# Mutating a nanobody against a Chryseobacterium DUF6876 protein

The target is a DUF6876 family protein from Chryseobacterium, or possibly one domain of it.

Target sequence: MMVRKALKNSANDLYDFYQYPEELHSYRGLISITLGIHDLITEENCSWILDVILENQQTLSDHNIQIWELYRIGQDTFNLTGSTDNGEVIFTCENQKFKSFWDYLQIIKKGYLLCLPVERNIY

The site spans helices and loops, mixing hydrophobic residues (L14, F17, L35, F101) with acidic ones (D13, D16, D39, E43, E44). The binder is a 116-residue nanobody, numbered sequentially rather than by an antibody scheme.

Starting binder: EVQLVESGGGQVETGGSLRLSCQASGSVSGILLDAWFRQRPGKEREFVATIRVSDGDTTYGSSVKGRFTISRDNAKSTVYLQMNSLKPEDTAVYYCYAKKRGSRSWGQGTQVTVSS

This is the structural model for those sequences.
């Protein structure tokens, strides 16, 4: 019998030391990203997540706060969901091929900013 | 650039203990977080423990919580993993990890083998 919470290795735990506001970066000239997001996408080779987020804002932009979660469903396979701040799922992208040693990542969209959970209340 | 060298691996009986060490050298100022990972036979590399340098805060993987303890000697830039109550399932290559802003470093790994 599997204990659900006990199986997650979160990338957010490896990127939880961004405690102070820093100069923001531009991602492709389309959105601002924090230093934490910049380091994450560079080091974990996961900028494609930002691309999916941005490509879907035509229908999702009315939700000022969006919680984006990537979670492992198989050896090299992940699902990506976008949710509102109150937990309503508003987007799903399934069966994404991706290789990592961690199995969970949360990114927060606040208006025109992408940030990590640890950075949510800094900017 | 940070270089990491693990030591302390070896063979031990079930129920035994080992203490792993990881010495950091090179540009060690600015390390923000250290961690241990492991790769068990036939499995993906998995997280074991972290320690945040600024305040000593620690986290643990569920399979090792209560049995393993990560610690850091900041003056020596050395990270330890105390592994107690070892099980055959803990058999793996253990890797040291260090994170700086904009970069990360991995050690070469040290083998831990827990016999029945």
């Amino acid at each position: 019998m599997m204990v659900r919470k006990a199986l997650k290795n979160s990338a957010n735990d490896l990127y939880d030391f961004y405690q102070y506001p820093e100069e923001l970066h531009s991602y492709r000239g389309l959105i601002s990203i924090t230093l934490g997001i910049h380091d994450l996408i560079t080091e974990e080779n996961c900028s494609w997540i930002l691309d999916v987020i941005l490509e879907n804002q035509q229908t999702l932009s009315d939700h000022n706060i969006q919680i984006w979660e990537l979670y492992r469903i198989g050896q090299d396979t992940f699902n990506l969901t976008g949710s509102t701040d109150n937990g309503e799922v508003i987007f799903t992208c399934e069966n994404q091929k991706f290789k990592s040693f961690w199995d969970y990542l949360q990114i927060i969209k606040k208006g025109y900013l992408l940030c990590l959970p640890v950075e949510r209340n800094i900017y | 650039e940070v270089q990491l060298v693990e030591s302390g691996g070896g063979q031990v009986e079930t129920g035994g203990s080992l203490r792993l060490s990881c010495q950091a050298s090179g540009s060690v100022s600015g390390i923000l977080l250290d961690a241990w990972f492991r790769q068990r036979p036939g499995k993906e590399r998995e997280f074991v423990a972290t320690i945040r340098v600024s305040d000593g805060d620690t986290t643990y993987g569920s399979s090792v919580k209560g049995r393993f303890t990560i610690s850091r000697d900041n003056a020596k830039s050395t990270v330890y993993l105390q592994m107690n109550s070892l099980k055959p399932e803990d058999t793996a290559v253990y890797y040291c990890y260090a994170k700086k802003r904009g970069s990360r470093s991995w050690g070469q790994g040290t083998q831990v083998t827990v016999s029945s």

All structures and binding outcomes here are computed, not measured. At the start, the binder's CDR1 rests against target L14 and F17, its CDR2 pairs with target D16, and its CDR3 reaches acidic residues including target E43 and E44. Binder framework residues F37 and W106 lie against target F101. Mutations always refer to the binder, and each variant is made from the running best, initially the starting design.

1. Is K99L+R104Y predicted to harm or help the complex? Result: Very harmful. In CDR3, K99 lies along target Y15 and F17 and forms a salt bridge with target E43, while R104 pairs with target E44. The variant has no reliable pose. Removing positive charges that face acids is a plausible cause, though neither mutation is tested alone.

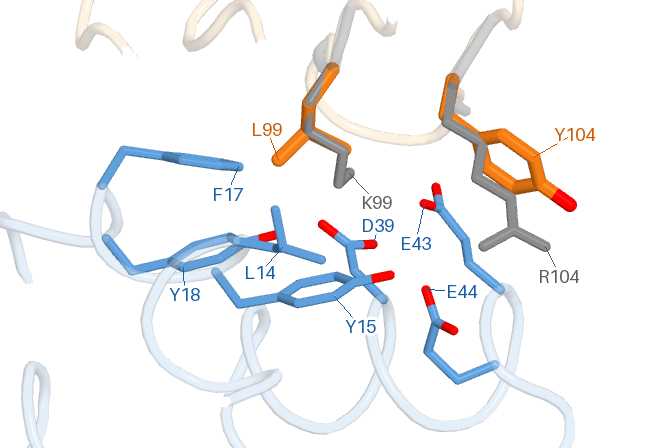
K99L+R104Y laid onto the earlier pose near target Y15, F17, E43 and E44, with old side chains gray, new ones orange and target residues blue. These views use one predicted model apiece and draw its polar contacts as dashes; the text follows the consensus of the predictions, so the two can differ.

2. Does L32S strengthen the binder's modelled hold on the target? Result: No, it becomes far weaker. The CDR1 leucine rests against target F17, and with serine the binder cannot be placed with confidence. Serine may be too short to cover that ring.

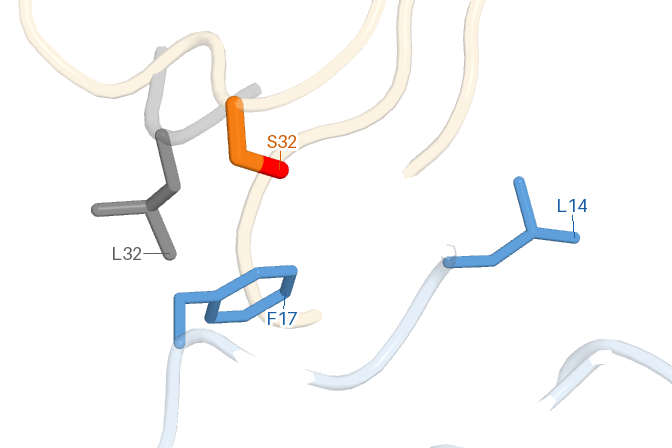
L32S beside target L14 and F17.

3. Is L33Y+R52T expected to bind more tightly or more loosely than the running best? Result: Far more loosely. L33 in CDR1 nestles against target L14 and F17, while R52 in CDR2 pairs with target D16 and also touches F17. No dependable pose emerges. Threonine cannot replace the charge, and tyrosine may crowd the hydrophobic patch.

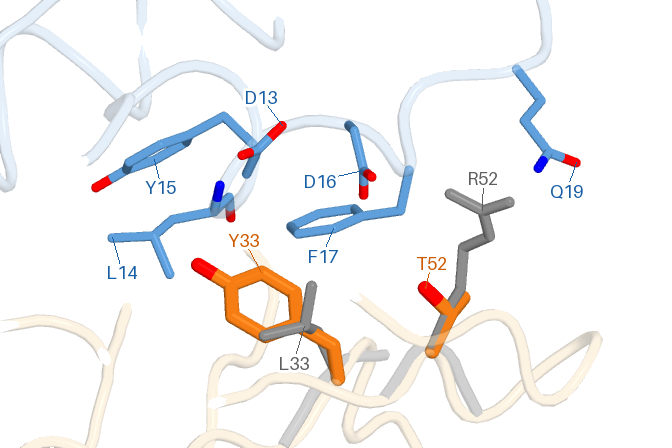
L33Y+R52T laid onto the earlier pose near target L14, D16 and F17.

4. Which word fits the predicted binding of L32K+R101P+S103D: stronger or weaker? Result: Neither; about equal. K32 still rests on target F17, presumably through its hydrocarbon stem. In CDR3, R101P trades a salt bridge with target E22 and contact with target L35 for contact with F17. D103 retains the backbone hydrogen bond to target E43, which needs no particular side chain. These mutations are not kept.

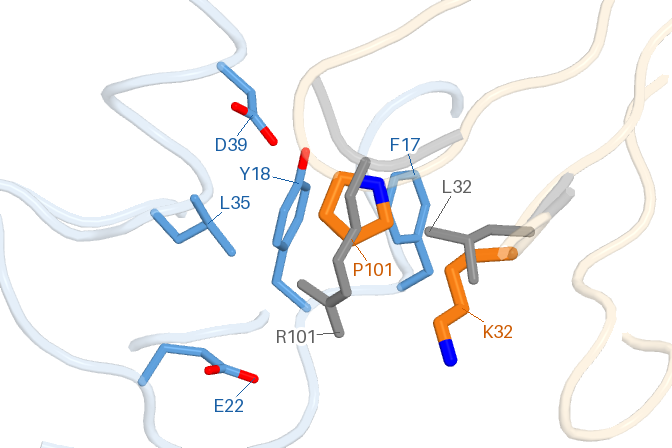
R101P+L32K with target F17, E22 and L35.

5. Is L33F+S54F+S103R computed to be affinity-enhancing, affinity-reducing or affinity-neutral? Result: Strongly affinity-reducing. Beforehand, L33 sits against target L14 and F17, S54 in CDR2 grazes target Q19, and the S103 backbone bonds to target E43. All three side chains grow, so crowding is possible, but the pose is too uncertain to locate the problem.

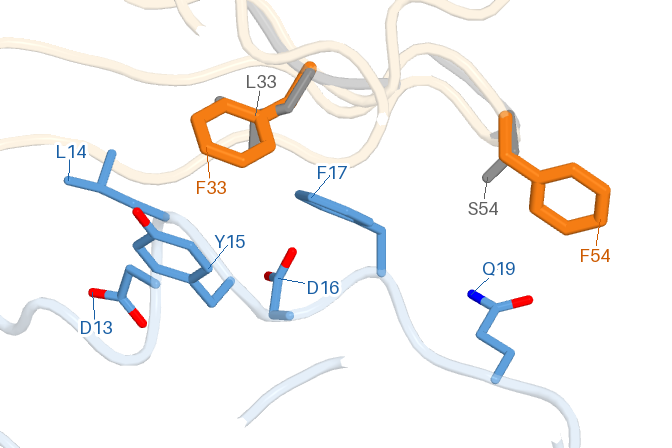
L33F+S54F laid onto the earlier pose near target L14, F17 and Q19.

6. Is L33H+K100Y+G102H a predicted gain, loss or wash? Result: A large loss. The mutations replace the leucine against target L14 and F17, a CDR3 lysine that skims target E43, and a glycine whose backbone bonds to target D39. No convincing pose remains. Each variant with a ring at binder position 33 fares badly, suggesting that leucine fits better, although other mutations always accompany the change.

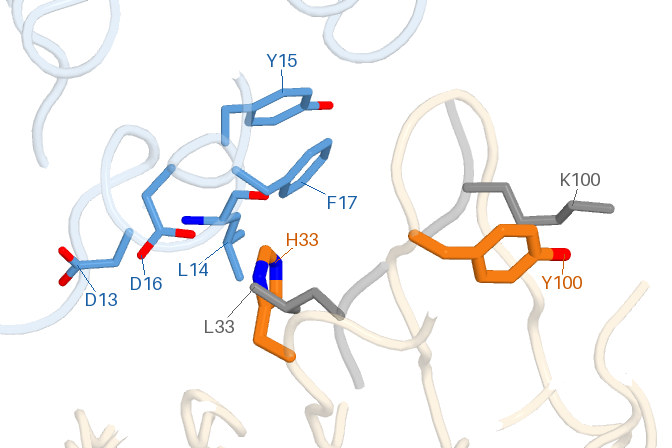
L33H+K100Y with target L14, Y15 and F17.

7. Is L32Y harmful or helpful to the modelled complex? Result: Very harmful. Tyrosine might seem a natural partner for target F17, but replacing the leucine there leaves the binder's placement unresolved. Aromatic stacking needs room and a suitable angle, which this CDR1 position may lack.

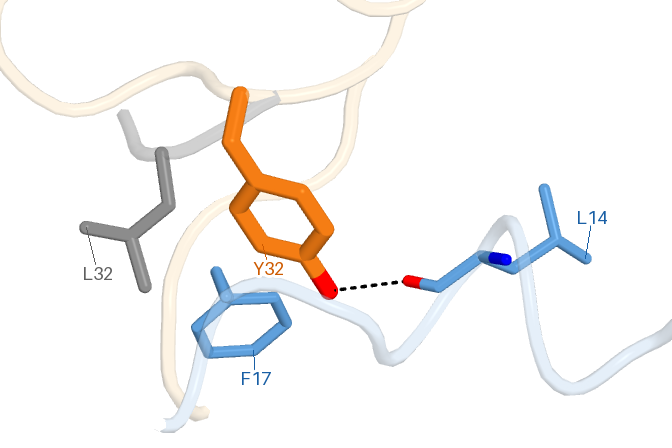
L32Y beside target L14 and F17.

8. Does S54N+S103G strengthen predicted binding? Result: Yes, it does. Where S54 only brushes target Q19, the longer asparagine makes a hydrogen bond. G103 loses its backbone bond to target E43, but neighbouring G102 now bonds to that glutamate. The new CDR2 bond or glycine's backbone freedom could be responsible. This variant becomes the running best.

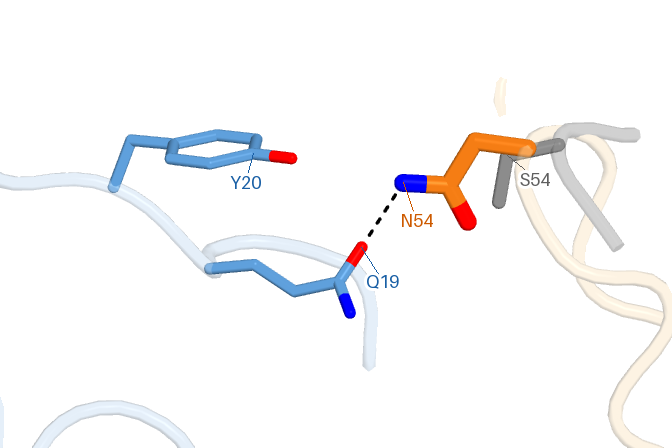
S54N beside target Q19 and Y20.

9. Is R52T+K99W+G102Y expected to bind more tightly or more loosely than the running best? Result: Far more loosely. T52 gives up arginine's salt bridge and hydrogen bond with target D16 and scarcely reaches target F17. W99 stays against target Y15 and F17, even hydrogen-bonding to Y15, but loses the salt bridge to target E43. The bonds from binder position 102 to E43 and from N54 to target Q19 also disappear. Aromatic contact apparently cannot make up for these losses.

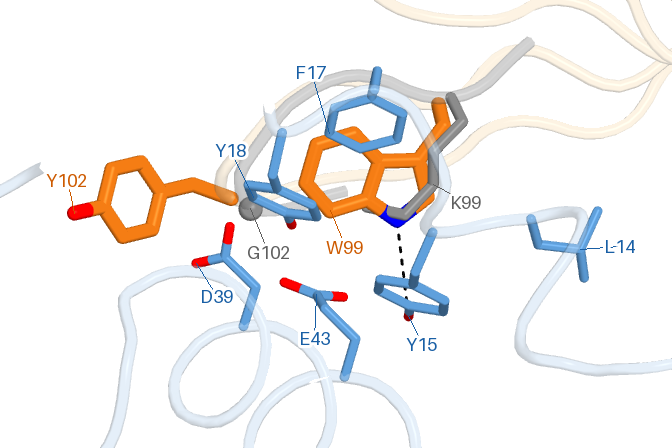
K99W+G102Y with target Y15, F17, D39 and E43.

10. Which word fits the computed binding of T50K: stronger or weaker? Result: Stronger. The CDR2 threonine hardly reaches target D13 and L14, whereas lysine forms a salt bridge with target D16. Binder R52 also settles against D16, and R104 against target F101. A long, positive side chain seems well suited to this acidic stretch. T50K is carried forward.

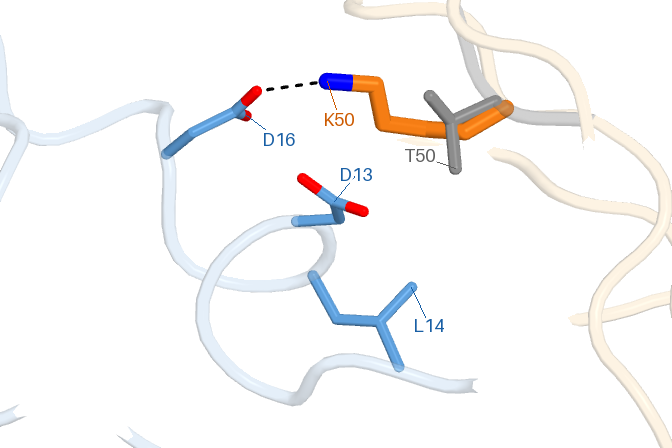
T50K with target D13, L14 and D16.

11. Is A35Y predicted to enhance affinity, reduce it or leave it unchanged? Result: Strongly affinity-reducing. This CDR1 alanine only grazes target L14, and tyrosine leaves no trustworthy pose. Light contact need not mean spare room: the ring probably crowds either the target or the binder's own residues.

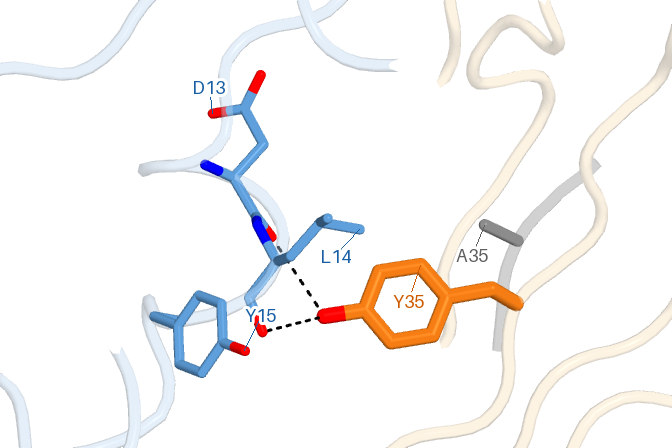
A35Y with target D13, L14 and Y15.

12. Is L32N+N54S+T59K a gain, loss or wash for modelled binding? Result: A gain. In CDR2, K59 turns a glancing contact with target D13 into close packing and a salt bridge. N32 keeps leucine's contact with target F17. Position 54 returns to serine and hydrogen-bonds to target Q19, which N54 by now only brushes, and binder R52 gains contact with Q19 too. The new charge pair is a likely contributor, but is not isolated. All three mutations enter the running best.

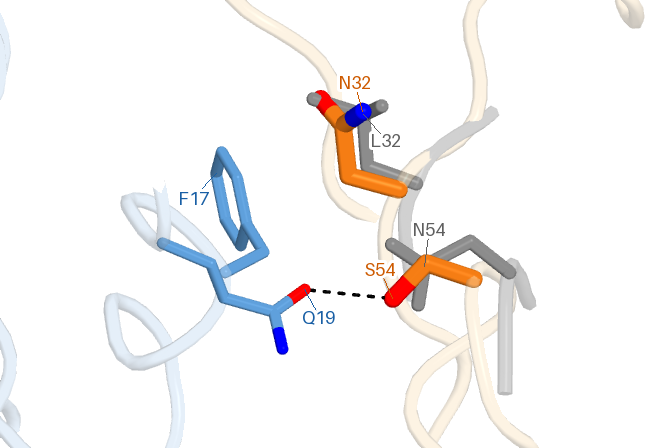
L32N+N54S beside target F17 and Q19.

13. Is G102Y+R104S predicted to harm or help the complex? Result: Neither; roughly neutral. S104 gives up arginine's salt bridge with target E44 and its contact with target F101. Y102 loses the backbone bond to target E43, but binder G103 takes it over, which may compensate. The R104 contacts seem dispensable in this setting. The running best is unchanged.

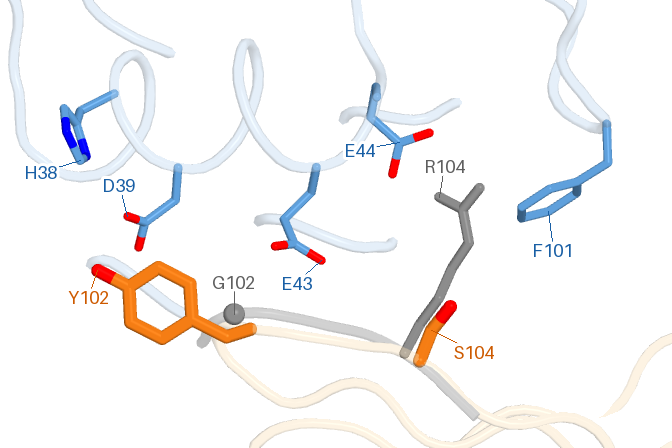
G102Y+R104S with target D39, E43, E44 and F101.

14. Does G103H strengthen the binder's computed hold? Result: No, it gets weaker. Glycine and histidine both make only marginal contact with target E43, so the contacts do not explain the loss. The CDR3 loop may benefit from glycine's flexibility.

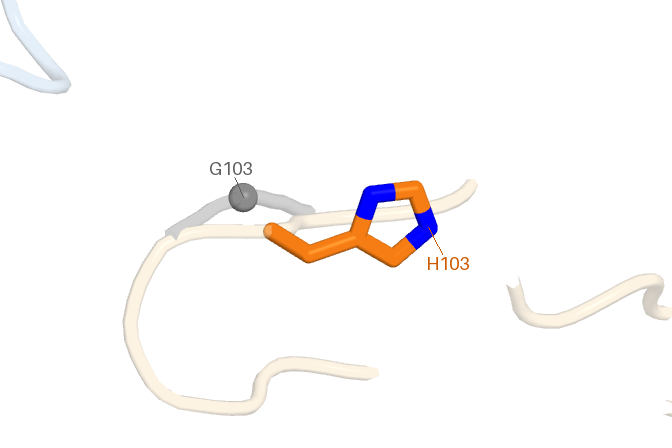
G103H, with no target residue near enough to be drawn.

15. Is K50T+K59R expected to bind more tightly or more loosely than the running best? Result: More loosely. Restoring T50 removes lysine's salt bridge with target D16 and its hydrogen bond to the backbone of target D13, and binder R52 loses its packing against D16. R59 forms salt bridges with both aspartates, yet that apparently does not replace what K50 supplies.

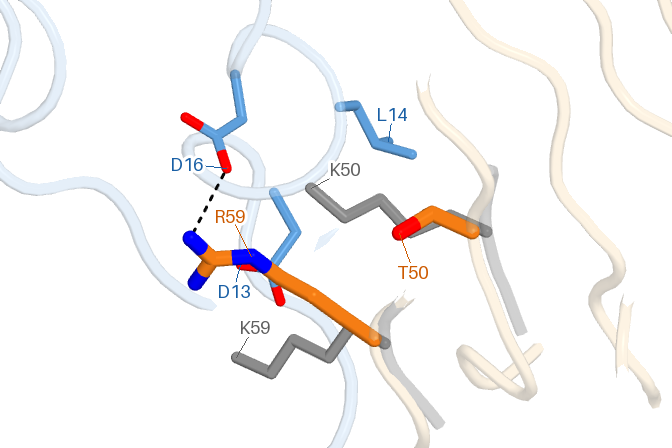
K59R+K50T with target D13, L14 and D16.

16. Which word fits the predicted binding of N32F: stronger or weaker? Result: Far weaker. Both side chains rest against target F17, so the contacts offer no explanation. Taken with L32S and L32Y, the outcome suggests a preference of size and shape: leucine, lysine and asparagine can be accommodated, while serine is too small and aromatic rings too bulky.

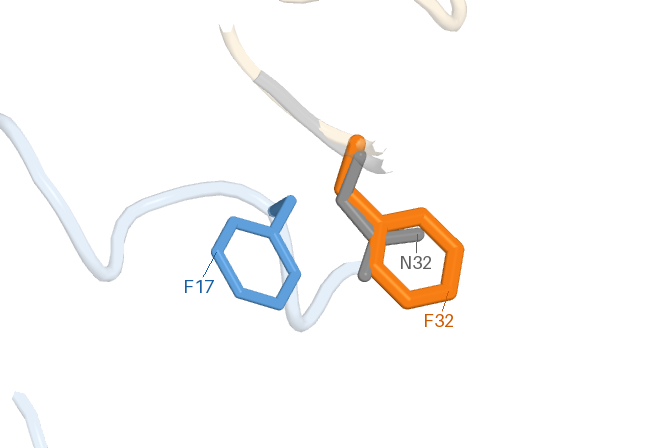
N32F beside target F17.

17. Is K59R+K100D+G102F computed to be affinity-enhancing, affinity-reducing or affinity-neutral? Result: Strongly affinity-reducing. R59 keeps the salt bridge with target D13, but the binder shifts. F102 loses the backbone bond to target E43, and D100 only skims target F17. Also gone are the K99 salt bridge to E43, the K50 hydrogen bond to D13, and binder Y97's contact with target L14. Placing aspartate near acidic E43 may repel CDR3, though the mutations cannot be separated.

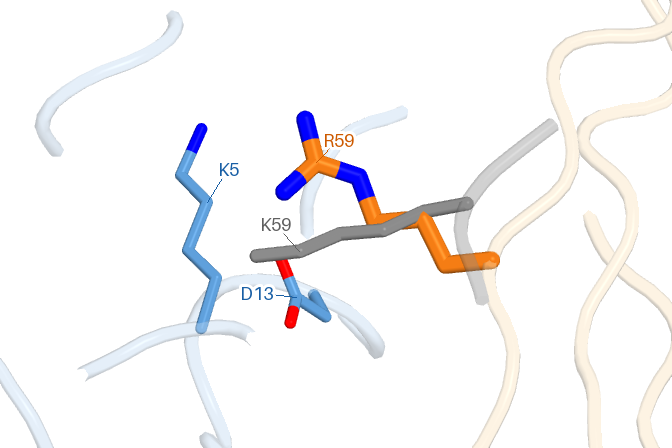
K59R with target K5 and D13.

The overall best is variant 12, which carries L32N+T50K+T59K+S103G relative to the start, with position 54 back at serine. It is predicted to bind far better than the starting design, and its interface is modelled with confidence.

Final binder: EVQLVESGGGQVETGGSLRLSCQASGSVSGINLDAWFRQRPGKEREFVAKIRVSDGDTKYGSSVKGRFTISRDNAKSTVYLQMNSLKPEDTAVYYCYAKKRGGRSWGQGTQVTVSS

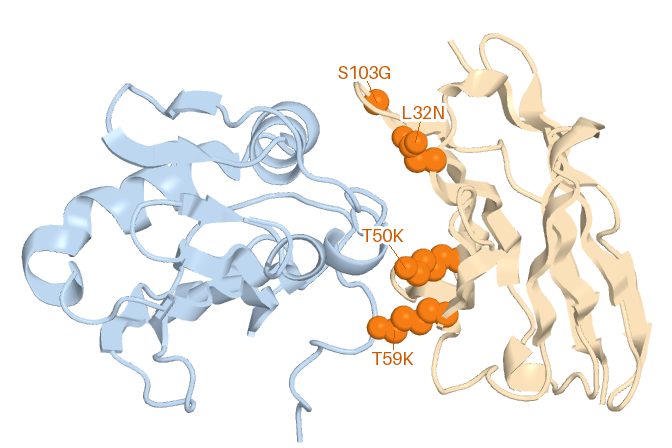
The whole final complex, with the target pale blue, the binder pale orange and side chains that differ from the start as orange spheres.

The predictions favor a binder that covers the target's hydrophobic patch and meets the nearby acids with long, positive side chains. Binder L33, F37, Y97 and W106 supply hydrophobic contact across target L14, F17 and F101. In CDR2, K50, R52 and K59 engage target D13 and D16, while a small polar residue at 54 can bond to target Q19. In CDR3, K99 and the G102 backbone hold target E43, and glycine is preferred to histidine at 103. Binder position 32 suits a non-aromatic side chain large enough to reach target F17, whereas R101 and R104 appear replaceable in the combinations tried.

The predictions argue against serine or aromatic rings at binder position 32 and tyrosine at 35. With less certainty, because those mutations come in groups, they also disfavor rings at 33, an acid at 100, and removing the positive charge at 50, 52 or 99.